User: The target is the protein GrpE from Chloroflexota, possibly just one domain of it: MKGTIHRGENGVSEQDTIRSDAAEAAAAAEETAESPAPEAANGASETVSREHFEAVQAQAQQYMQGWQRERAEFANFKRRVERERTETYQHASADVIKQLLPIIDDFERAMANIPEELNDNPWVSGVSMIGKKFERLLEHFSVTAIDPTGQPFNAEKHEAVIMDESDTVESGHVIETLQRGYIVGDRVIRPALVRVAR

The starting binder is a nanobody: QVQLQESGGGLVQPGGSLRLSCAASGSIDGIFLMGWYRQAPGKQREQVATINSFGKIKYADSVKGRFTISRDNAKNTVYLQMNSLKPEDTAVYYCNAIVLDPSGKTQESWGQGTQVTVSS

The two are predicted to dock like this:
């Protein structure tokens, strides 16, 4: 959601504006439905024809049915717009996360290549905690890794960059993951780069 | 754009050793995979050893325990130490790399090959 917008509420979403107009129209229609014509004048005829009364009543029922239809349509519109707003936030967040992925990749590679003589170094242990912070950041945005080593190749989530013969991995399966992919919900932020068995 | 330069091949007696080198040069933003393949006369090219950007190594079963792949990231160079060589190791050895170019595309590159001959 965009930040708070207090432009005399003129900057409210189109949805909110439409809802307010519909509610005001319904209220106004009910006010005008109380025609002054039925109020009797002193000493004058207070009658209206039955045909006139029934015509007004039928018109009022038509307005009610129309109002109920518009109310249902507005409720459906409101649900759709809220869903779209949530999806827009997720897409924008995913785009930002996608820009961070190369940095996360570089950090993972650096940590995977630490010389063995440094494995117990407290400074290295402290630096490795940055990786946990990246994991928490991804978790906060509901981003999960795609690391499909050993699994069947899936063109929707994986990108095959090399096809190799393999004695140990079944044809059409991933031999190894060369770069992790990432997904949020149904959206693949970045496919995994994989080596696939021929 | 990316060029692979192999060296270190030659003629050696059975039981001998050779060390192959492959240096990658050109416009490279990263290397996902480097390794060695070989092709003997009348046979298909086969994987010998690979090392990925995480340091994970894979060997063909026929060379396990005899060959060692290593790399120098500062020089973009991979090495293949070949010990206890057998006549069946005779082949042209090719360097292969999967790299990321500056435009963000992945590319596969091959070297020209270096001959290894194991014969008495």
């Amino acid at each position: 959601m965009k930040g708070t917008i207090h432009r005399g509420e003129n900057g409210v979403s189109e949805q909110d504006t439409i809802r307010s107009d519909a509610a005001e129209a319904a209220a106004a229609a009910e006010e005008t439905a109380e025609s002054p014509a039925p109020e009797a004048a002193n000493g004058a005829s207070e009658t209206v024809s039955r045909e006139h009364f029934e015509a007004v009543q039928a018109q009022a029922q038509q307005y009610m049915q129309g109002w109920q239809r518009e109310r249902a349509e507005f409720a459906n519109f409101k649900r759709r717009v809220e869903r779209e707003r949530t999806e827009t936030y997720q897409h924008a967040s995913a785009d930002v996360i996608k820009q961070l992925l190369p940095i996360i990749d570089d950090f993972e590679r650096a940590m995977a290549n630490i010389p063995e003589e440094l494995n117990d170094n407290p400074w290295v242990s402290g630096v490795s905690m940055i990786g946990k912070k990246f994991e928490r950041l991804l978790e906060h945005f509901s981003v999960t890794a795609i690391d499909p080593t050993g699994q069947p190749f899936n063109a929707e989530k994986h990108e095959a960059v090399i096809m190799d013969e393999s004695d140990t991995v079944e044809s059409g399966h991933v031999i190894e993951t060369l770069q992790r992919g990432y997904i949020v919900g149904d959206r693949v932020i970045r496919p995994a780069l994989v080596r696939v068995a021929r | 754009q990316v060029q692979l330069q192999e060296s270190g091949g030659g003629l050696v007696q059975p039981g001998g050793s050779l060390r192959l080198s492959c240096a990658a040069s050109g416009s490279i933003d990263g290397i996902f995979l480097m390794g060695w393949y070989r092709q003997a006369p009348g046979k298909q090219r086969e994987q010998v050893a690979t090392i990925n950007s995480f340091g994970k190594i894979k060997y063909a079963d026929s060379v396990k325990g005899r060959f060692t792949i290593s790399r120098d990231n500062a020089k973009n160079t991979v090495y293949l130490q070949m010990n206890s060589l057998k006549p069946e190791d005779t082949a042209v050895y090719y360097c292969n790399a999967i790299v990321l170019d500056p435009s963000g595309k992945t590319q596969e590159s091959w070297g020209q090959g270096t001959q290894v001959t194991v014969s008495s």

How does it sit on the target?

Expert: It spans a helix and neighbouring strands. With each chain numbered sequentially, not by an antibody scheme, binder S53 and F54 in CDR2 lie against target R109, and F54 also covers target E108 and A112. In CDR1, F32 rests on target Q179 and L193, and L33 on L178 and R195. I98 in CDR3 meets target V161 and I162. Hydrogen bonds join binder Y37 to target D164, Q47 and T50 to R195, N52 to E176, and R71 and the S53 backbone to N113.

All structures and outcomes here are computed, and none is measured in an assay.

User: Taking that as the working design, what does G55Y do?

Expert: Predicted affinity is much lower. Binder G55 only grazes target N113, and the mutant cannot be placed reliably. Tyrosine may be too large here, or CDR2 may need glycine's backbone flexibility.

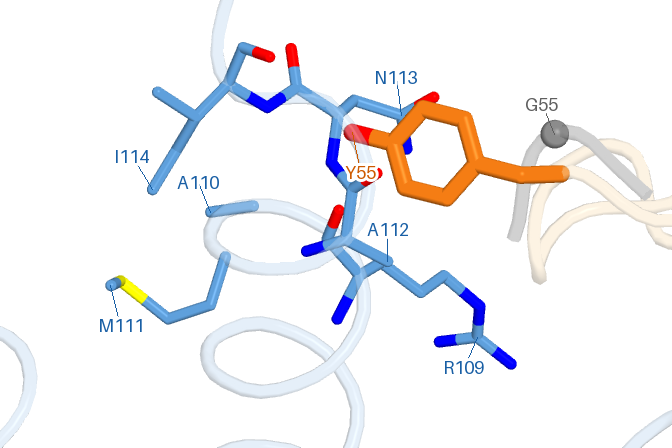
G55Y is overlaid on the earlier pose near target R109 to I114, with the old side chain gray, the new one orange and the target blue. Here and below, any dashes link polar atoms that lie close in one sampled model; the description keeps to bonds found in a majority of the models.

User: What about T50V+I98W?

Expert: This mutant has far lower predicted affinity and no dependable pose. Valine lacks the hydroxyl that binder T50 offers target R195, while tryptophan may crowd target V161 and I162. Either replacement could be responsible.

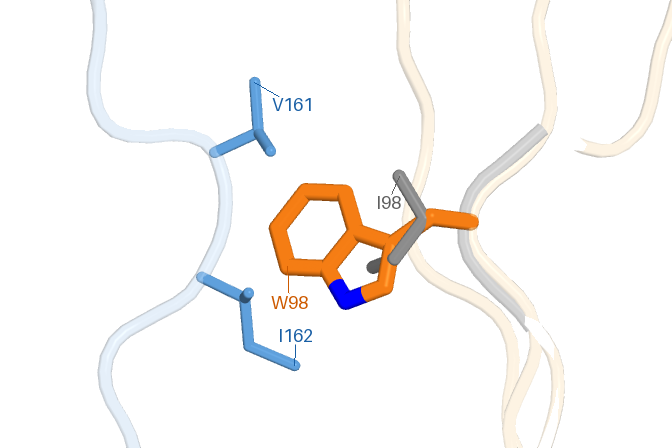
I98W is overlaid on the earlier pose beside target V161 and I162.

User: And F54Y+K58D+I98V?

Expert: Predicted affinity is higher, so this becomes the working design. Binder Y54 and V98 keep their predecessors' contacts. K58 lay against target I175 and E176, whereas D58 forms a salt bridge with target R195, against which binder T50 no longer packs. Reversing a charge near that arginine plausibly helps, but the three replacements share the credit.

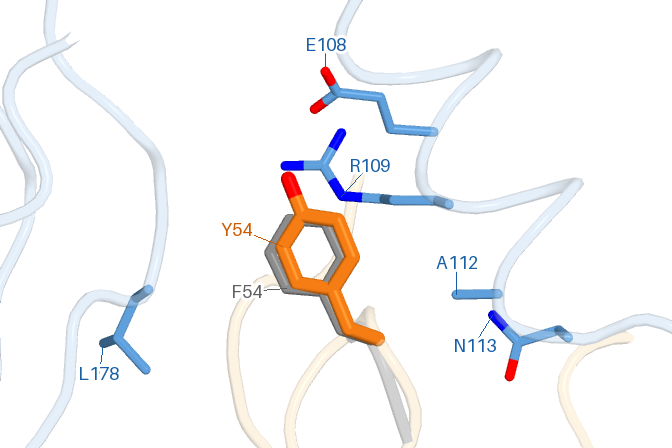
F54Y is shown with target E108, R109 and A112.

User: What happens with S53K?

Expert: The result is much lower predicted affinity, with the pose uncertain. Binder S53 nestles against target R109 and hydrogen-bonds to it, while its backbone bonds to N113. A long, positive lysine probably suits neither the space nor the neighbouring arginine.

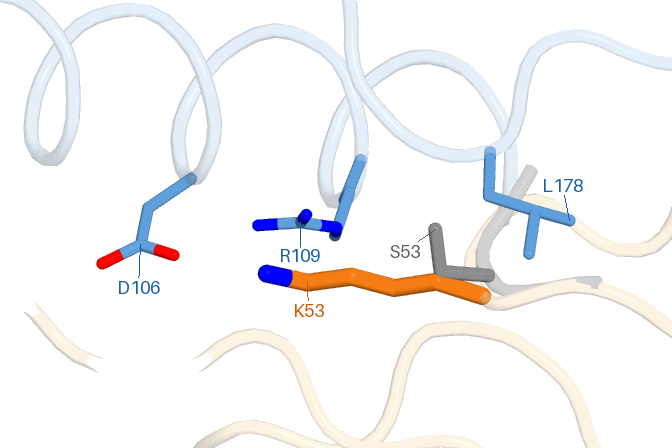
S53K is overlaid on the earlier pose near target D106, R109 and L178.

User: How does N52D+S53R fare?

Expert: Its predicted affinity is far lower, and no reliable pose emerges. Binder N52 hydrogen-bonds to target E176, which aspartate would be expected to repel. Arginine also brings bulk and positive charge toward target R109.

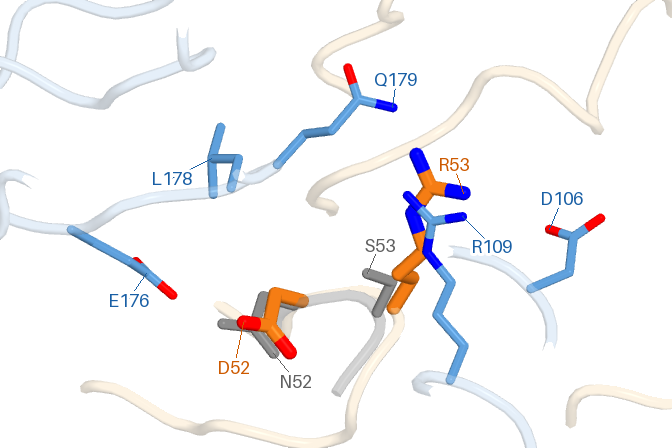
N52D+S53R is overlaid on the earlier pose near target R109 and E176.

User: What does L33Y+N52S give?

Expert: It gives much lower predicted affinity. Yet binder Y33 keeps leucine's contacts with target L178 and R195, reaches I162 and hydrogen-bonds to D164. Binder S52 still bonds to target E176, which binder K56 now touches too. These contacts do not explain the loss.

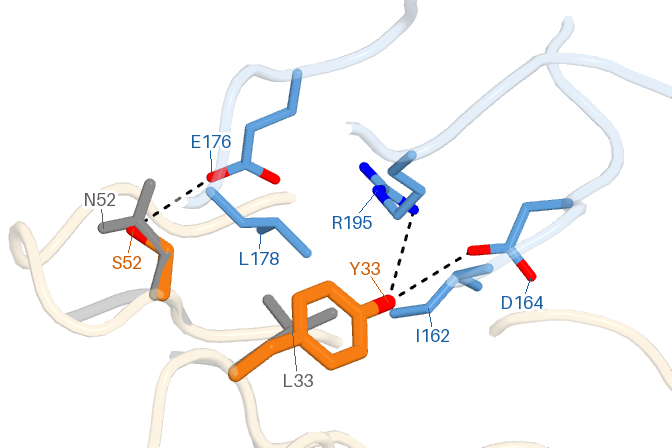
L33Y+N52S is shown with target I162, D164, E176, L178 and R195.

User: And S53D+T106V+E108W, where E108 is the binder's own?

Expert: Predicted affinity is sharply lower, and the placement is doubtful. In CDR3, T106 rested on target V161, and E108 brushed V161 and I162. Aspartate at 53 might seem a good partner for target R109, but any benefit is invisible in this combination.

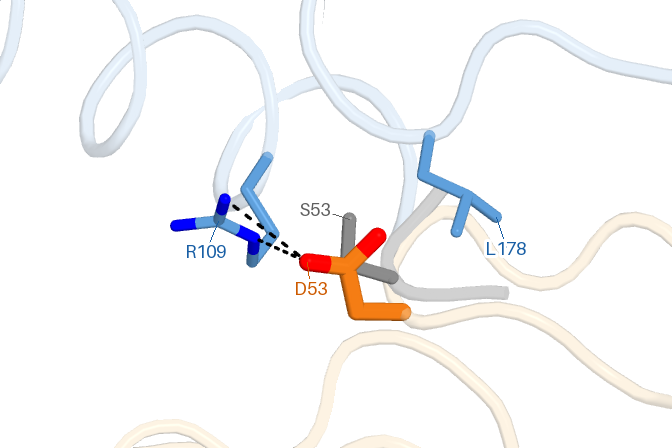
S53D is shown with target R109 and L178.

User: What about N52D+D58H?

Expert: Here predicted affinity is much lower, with no trustworthy pose. Binder D52 would face the like charge of target E176, and histidine cannot reproduce D58's salt bridge to target R195. Both changes plausibly spoil the electrostatic match.

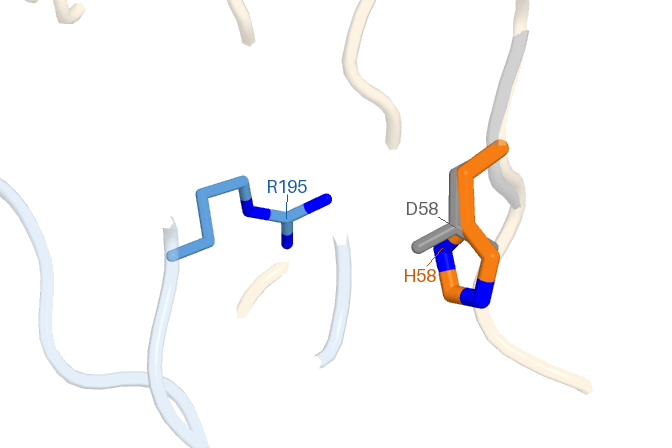
D58H is overlaid on the earlier pose beside target R195.

User: How about S53T+Y54E+E108N?

Expert: The mutant's predicted affinity is far lower. Binder T53 still touches target R109 but loses serine's hydrogen bonds. E54 merely skims target A112, giving up the ring's coverage of target E108 and R109. Binder N108 gains a hydrogen bond to the target V161 backbone, apparently too little to offset the weaker grip on the helix.

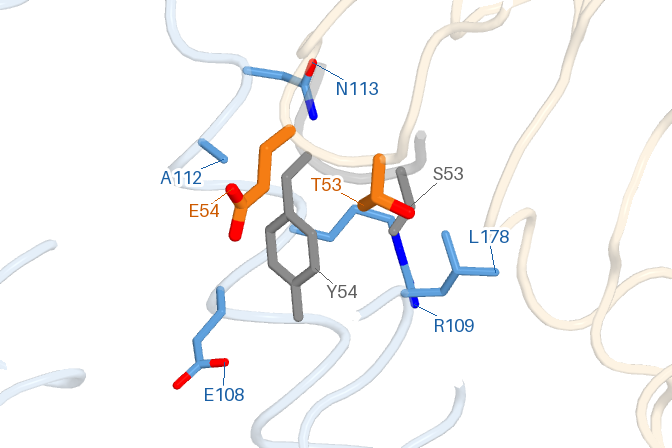
S53T+Y54E is shown with target E108, R109, A112 and N113.

User: What comes of Y54S+D58E?

Expert: Predicted affinity ends up much lower, and the pose is unresolved. Serine is too small to cover the target helix as binder Y54 does, and glutamate keeps D58's charge but changes its reach toward target R195. The missing ring is a likely cause, though it is not isolated.

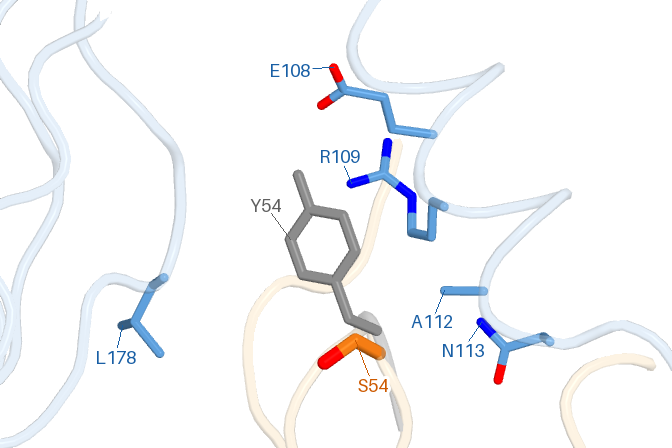
Y54S is shown with target E108, R109 and A112.

User: And F32A+T50A+N52I?

Expert: These leave predicted affinity far lower, without a credible pose. They remove binder F32's ring from target R109, Q179 and L193, along with the groups that hydrogen-bond to target R195 and E176. Their separate costs are unknown.

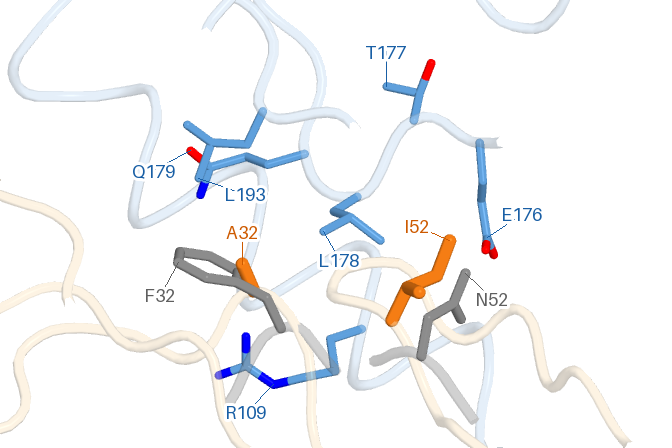
F32A+N52I is shown with target R109, E176, Q179 and L193.

User: What does F32L do?

Expert: Predicted affinity is higher, and L32 enters the working design. It touches target R109, L178 and L193 only lightly, where phenylalanine made firmer contacts, but binder L33 now reaches target I162. The smaller hydrophobic side chain may let its neighbours settle better.

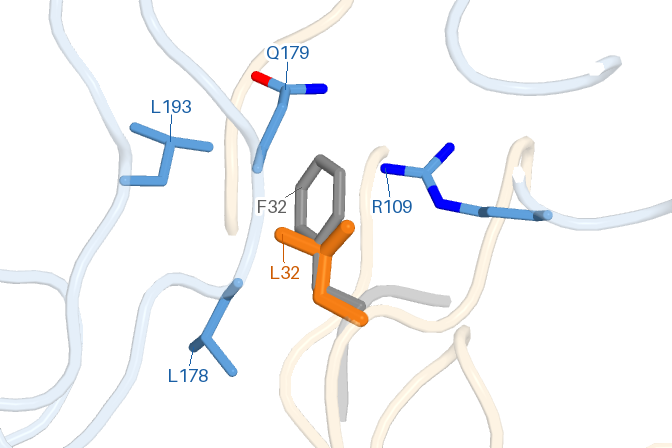
F32L is shown with target R109, L178, Q179 and L193.

User: What about Y54F+D58T?

Expert: Predicted affinity is essentially unchanged, so the working design stays. Binder F54 covers the same helix residues as tyrosine. T58 gives up the salt bridge and finds no lasting partner, while binder L33 gains contact with target R195. Both the tyrosine hydroxyl and the salt bridge seem dispensable, at least in this pairing.

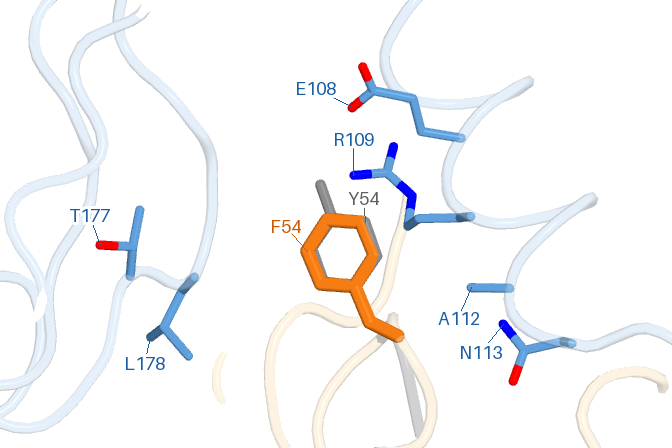
Y54F is shown with target E108, R109 and A112.

User: How does L32W+N96I turn out?

Expert: It has much lower predicted affinity and cannot be positioned with confidence. Binder L32 made only light contacts, and N96 just brushed target I162. Tryptophan may overfill a spot where leucine outdoes phenylalanine, although I96 could also contribute.

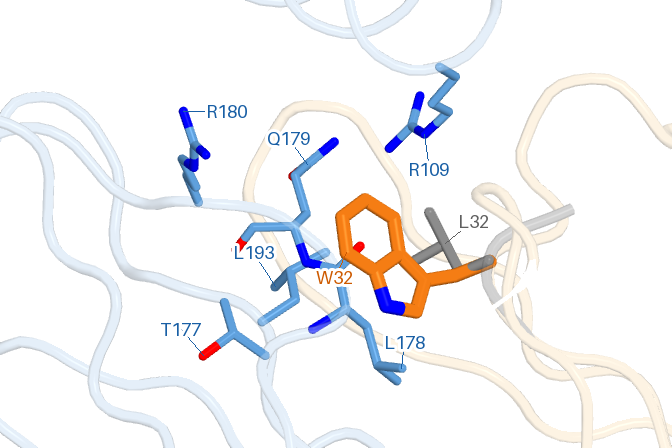
L32W is overlaid on the earlier pose near target R109, L178 and L193.

User: And L33R+T50I+S53R?

Expert: Predicted affinity is far lower, and the binder shifts. Its R33 forms a salt bridge with target E176 but sits near the positive R195, while R53 leaves target R109 and N113 for a salt bridge with D106. Binder I50 loses the bond to target R195, Y37 lets go of D164, and Y54 slides from target E108 toward Q179 and R180. The new charge pairs apparently cannot repay the disruption.

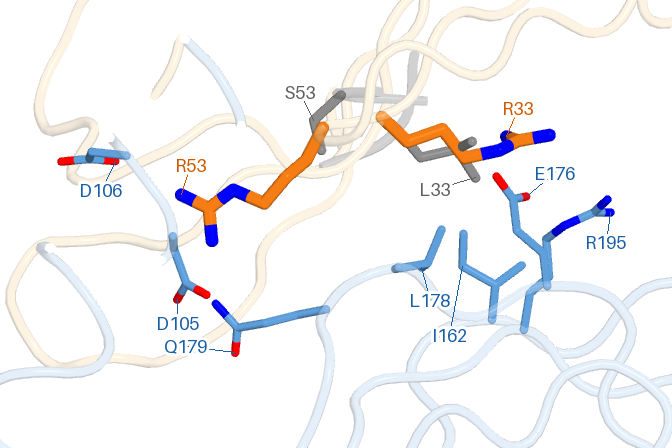
L33R+S53R is shown with target D106, E176, L178 and R195.

User: What does G30V+E108N do?

Expert: This pair has higher predicted affinity and joins the working design. Binder G30 had no lasting contact, whereas V30 lies against target R109. Binder N108 only skims target V161 and I162, where glutamate packed against I162, and binder L33 also loses I162. Valine's added nonpolar contact may help, as may removing a charge beside hydrophobic residues, but neither is tested alone.

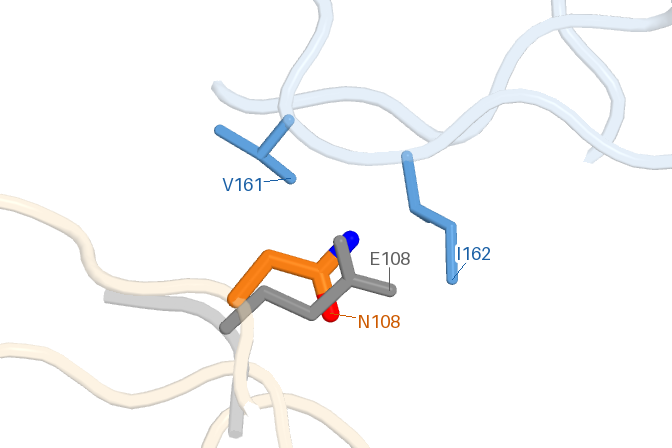
Binder E108N is shown with target V161 and I162.

User: What about L33H+S53R+D58E?

Expert: Predicted affinity is lower. Binder H33 keeps target L178 and trades R195 for I162, while binder L32 gains L178. R53 exchanges serine's hydrogen bonds for a like-charge encounter with target R109. E58 retains the salt bridge to target R195 but approaches the acidic E176, and binder T50 loses its bond to R195. Repulsion and lost hydrogen bonds probably both count.

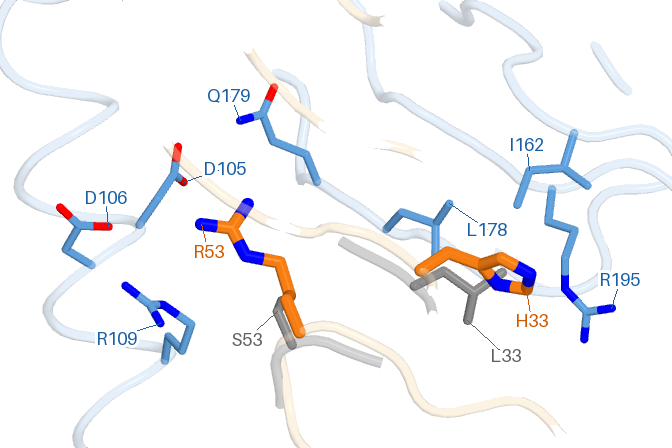
L33H+S53R is shown with target R109, I162, L178 and R195.

User: And V30E+Y54I?

Expert: The combination comes out lower in predicted affinity. Binder E30 stays against target R109 and adds a salt bridge, but also nears the acidic D106. I54 holds target R109 and A112 while losing E108. Repulsion, reduced helix coverage or both may outweigh the new bridge.

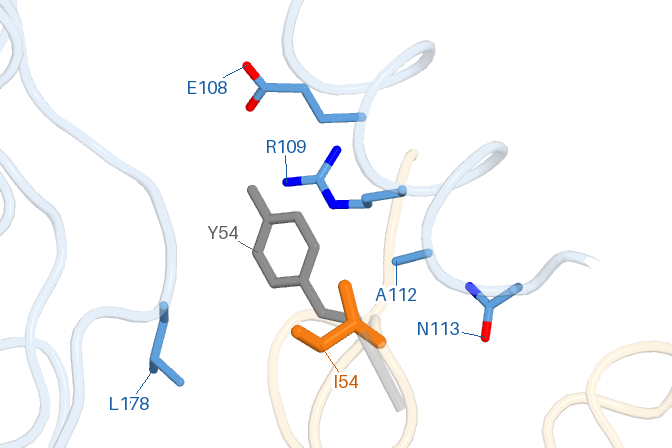
Y54I is shown with target E108, R109 and A112.

User: Which design is best overall?

Expert: The one carrying G30V+F32L+F54Y+K58D+I98V+E108N, which has a confidently modelled interface and much higher predicted affinity than the start.

Its sequence is: QVQLQESGGGLVQPGGSLRLSCAASGSIDVILLMGWYRQAPGKQREQVATINSYGKIDYADSVKGRFTISRDNAKNTVYLQMNSLKPEDTAVYYCNAVVLDPSGKTQNSWGQGTQVTVSS

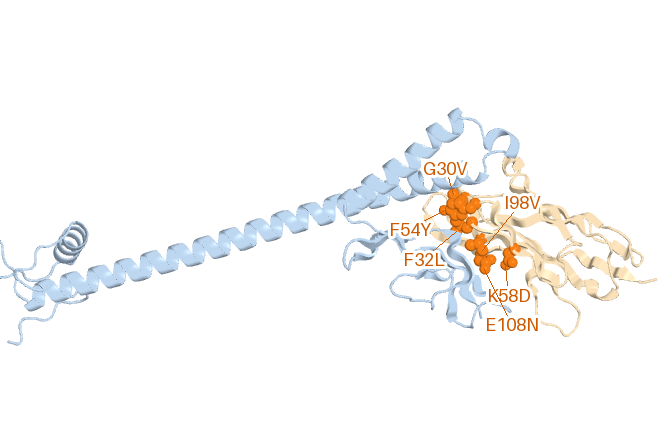
The final complex is shown with the target pale blue, the binder pale orange and the changed side chains as orange spheres.

User: What does this target want from a binder?

Expert: On the helix, around target R109, A112 and N113, the predictions favor binder G55, a small hydrogen-bonding S53 and an aromatic ring at 54, either phenylalanine or tyrosine. The best design also sets V30 against R109 and keeps binder R71 bonded to N113.

On the strands, they favor moderately sized hydrophobic side chains: leucine at binder 32 and 33 near target L178, and valine at 98 against V161 and I162, though only L32's benefit is isolated. Neutral polar groups complete the interface, with binder Y37 bonding to target D164, N52 to E176, and Q47 and T50 to R195. Binder D58 complements R195, but its salt bridge appears optional.

The predictions disfavor tyrosine at binder 55 and lysine at 53. With less certainty, since these come in combinations, they also argue against other replacements at 53, losing the ring at 54 or the hydroxyl at 50, an acid at 52, and bulky residues at 32, 33 or 98. An added salt bridge is no assurance of higher predicted affinity when it brings like charges together or displaces existing contacts.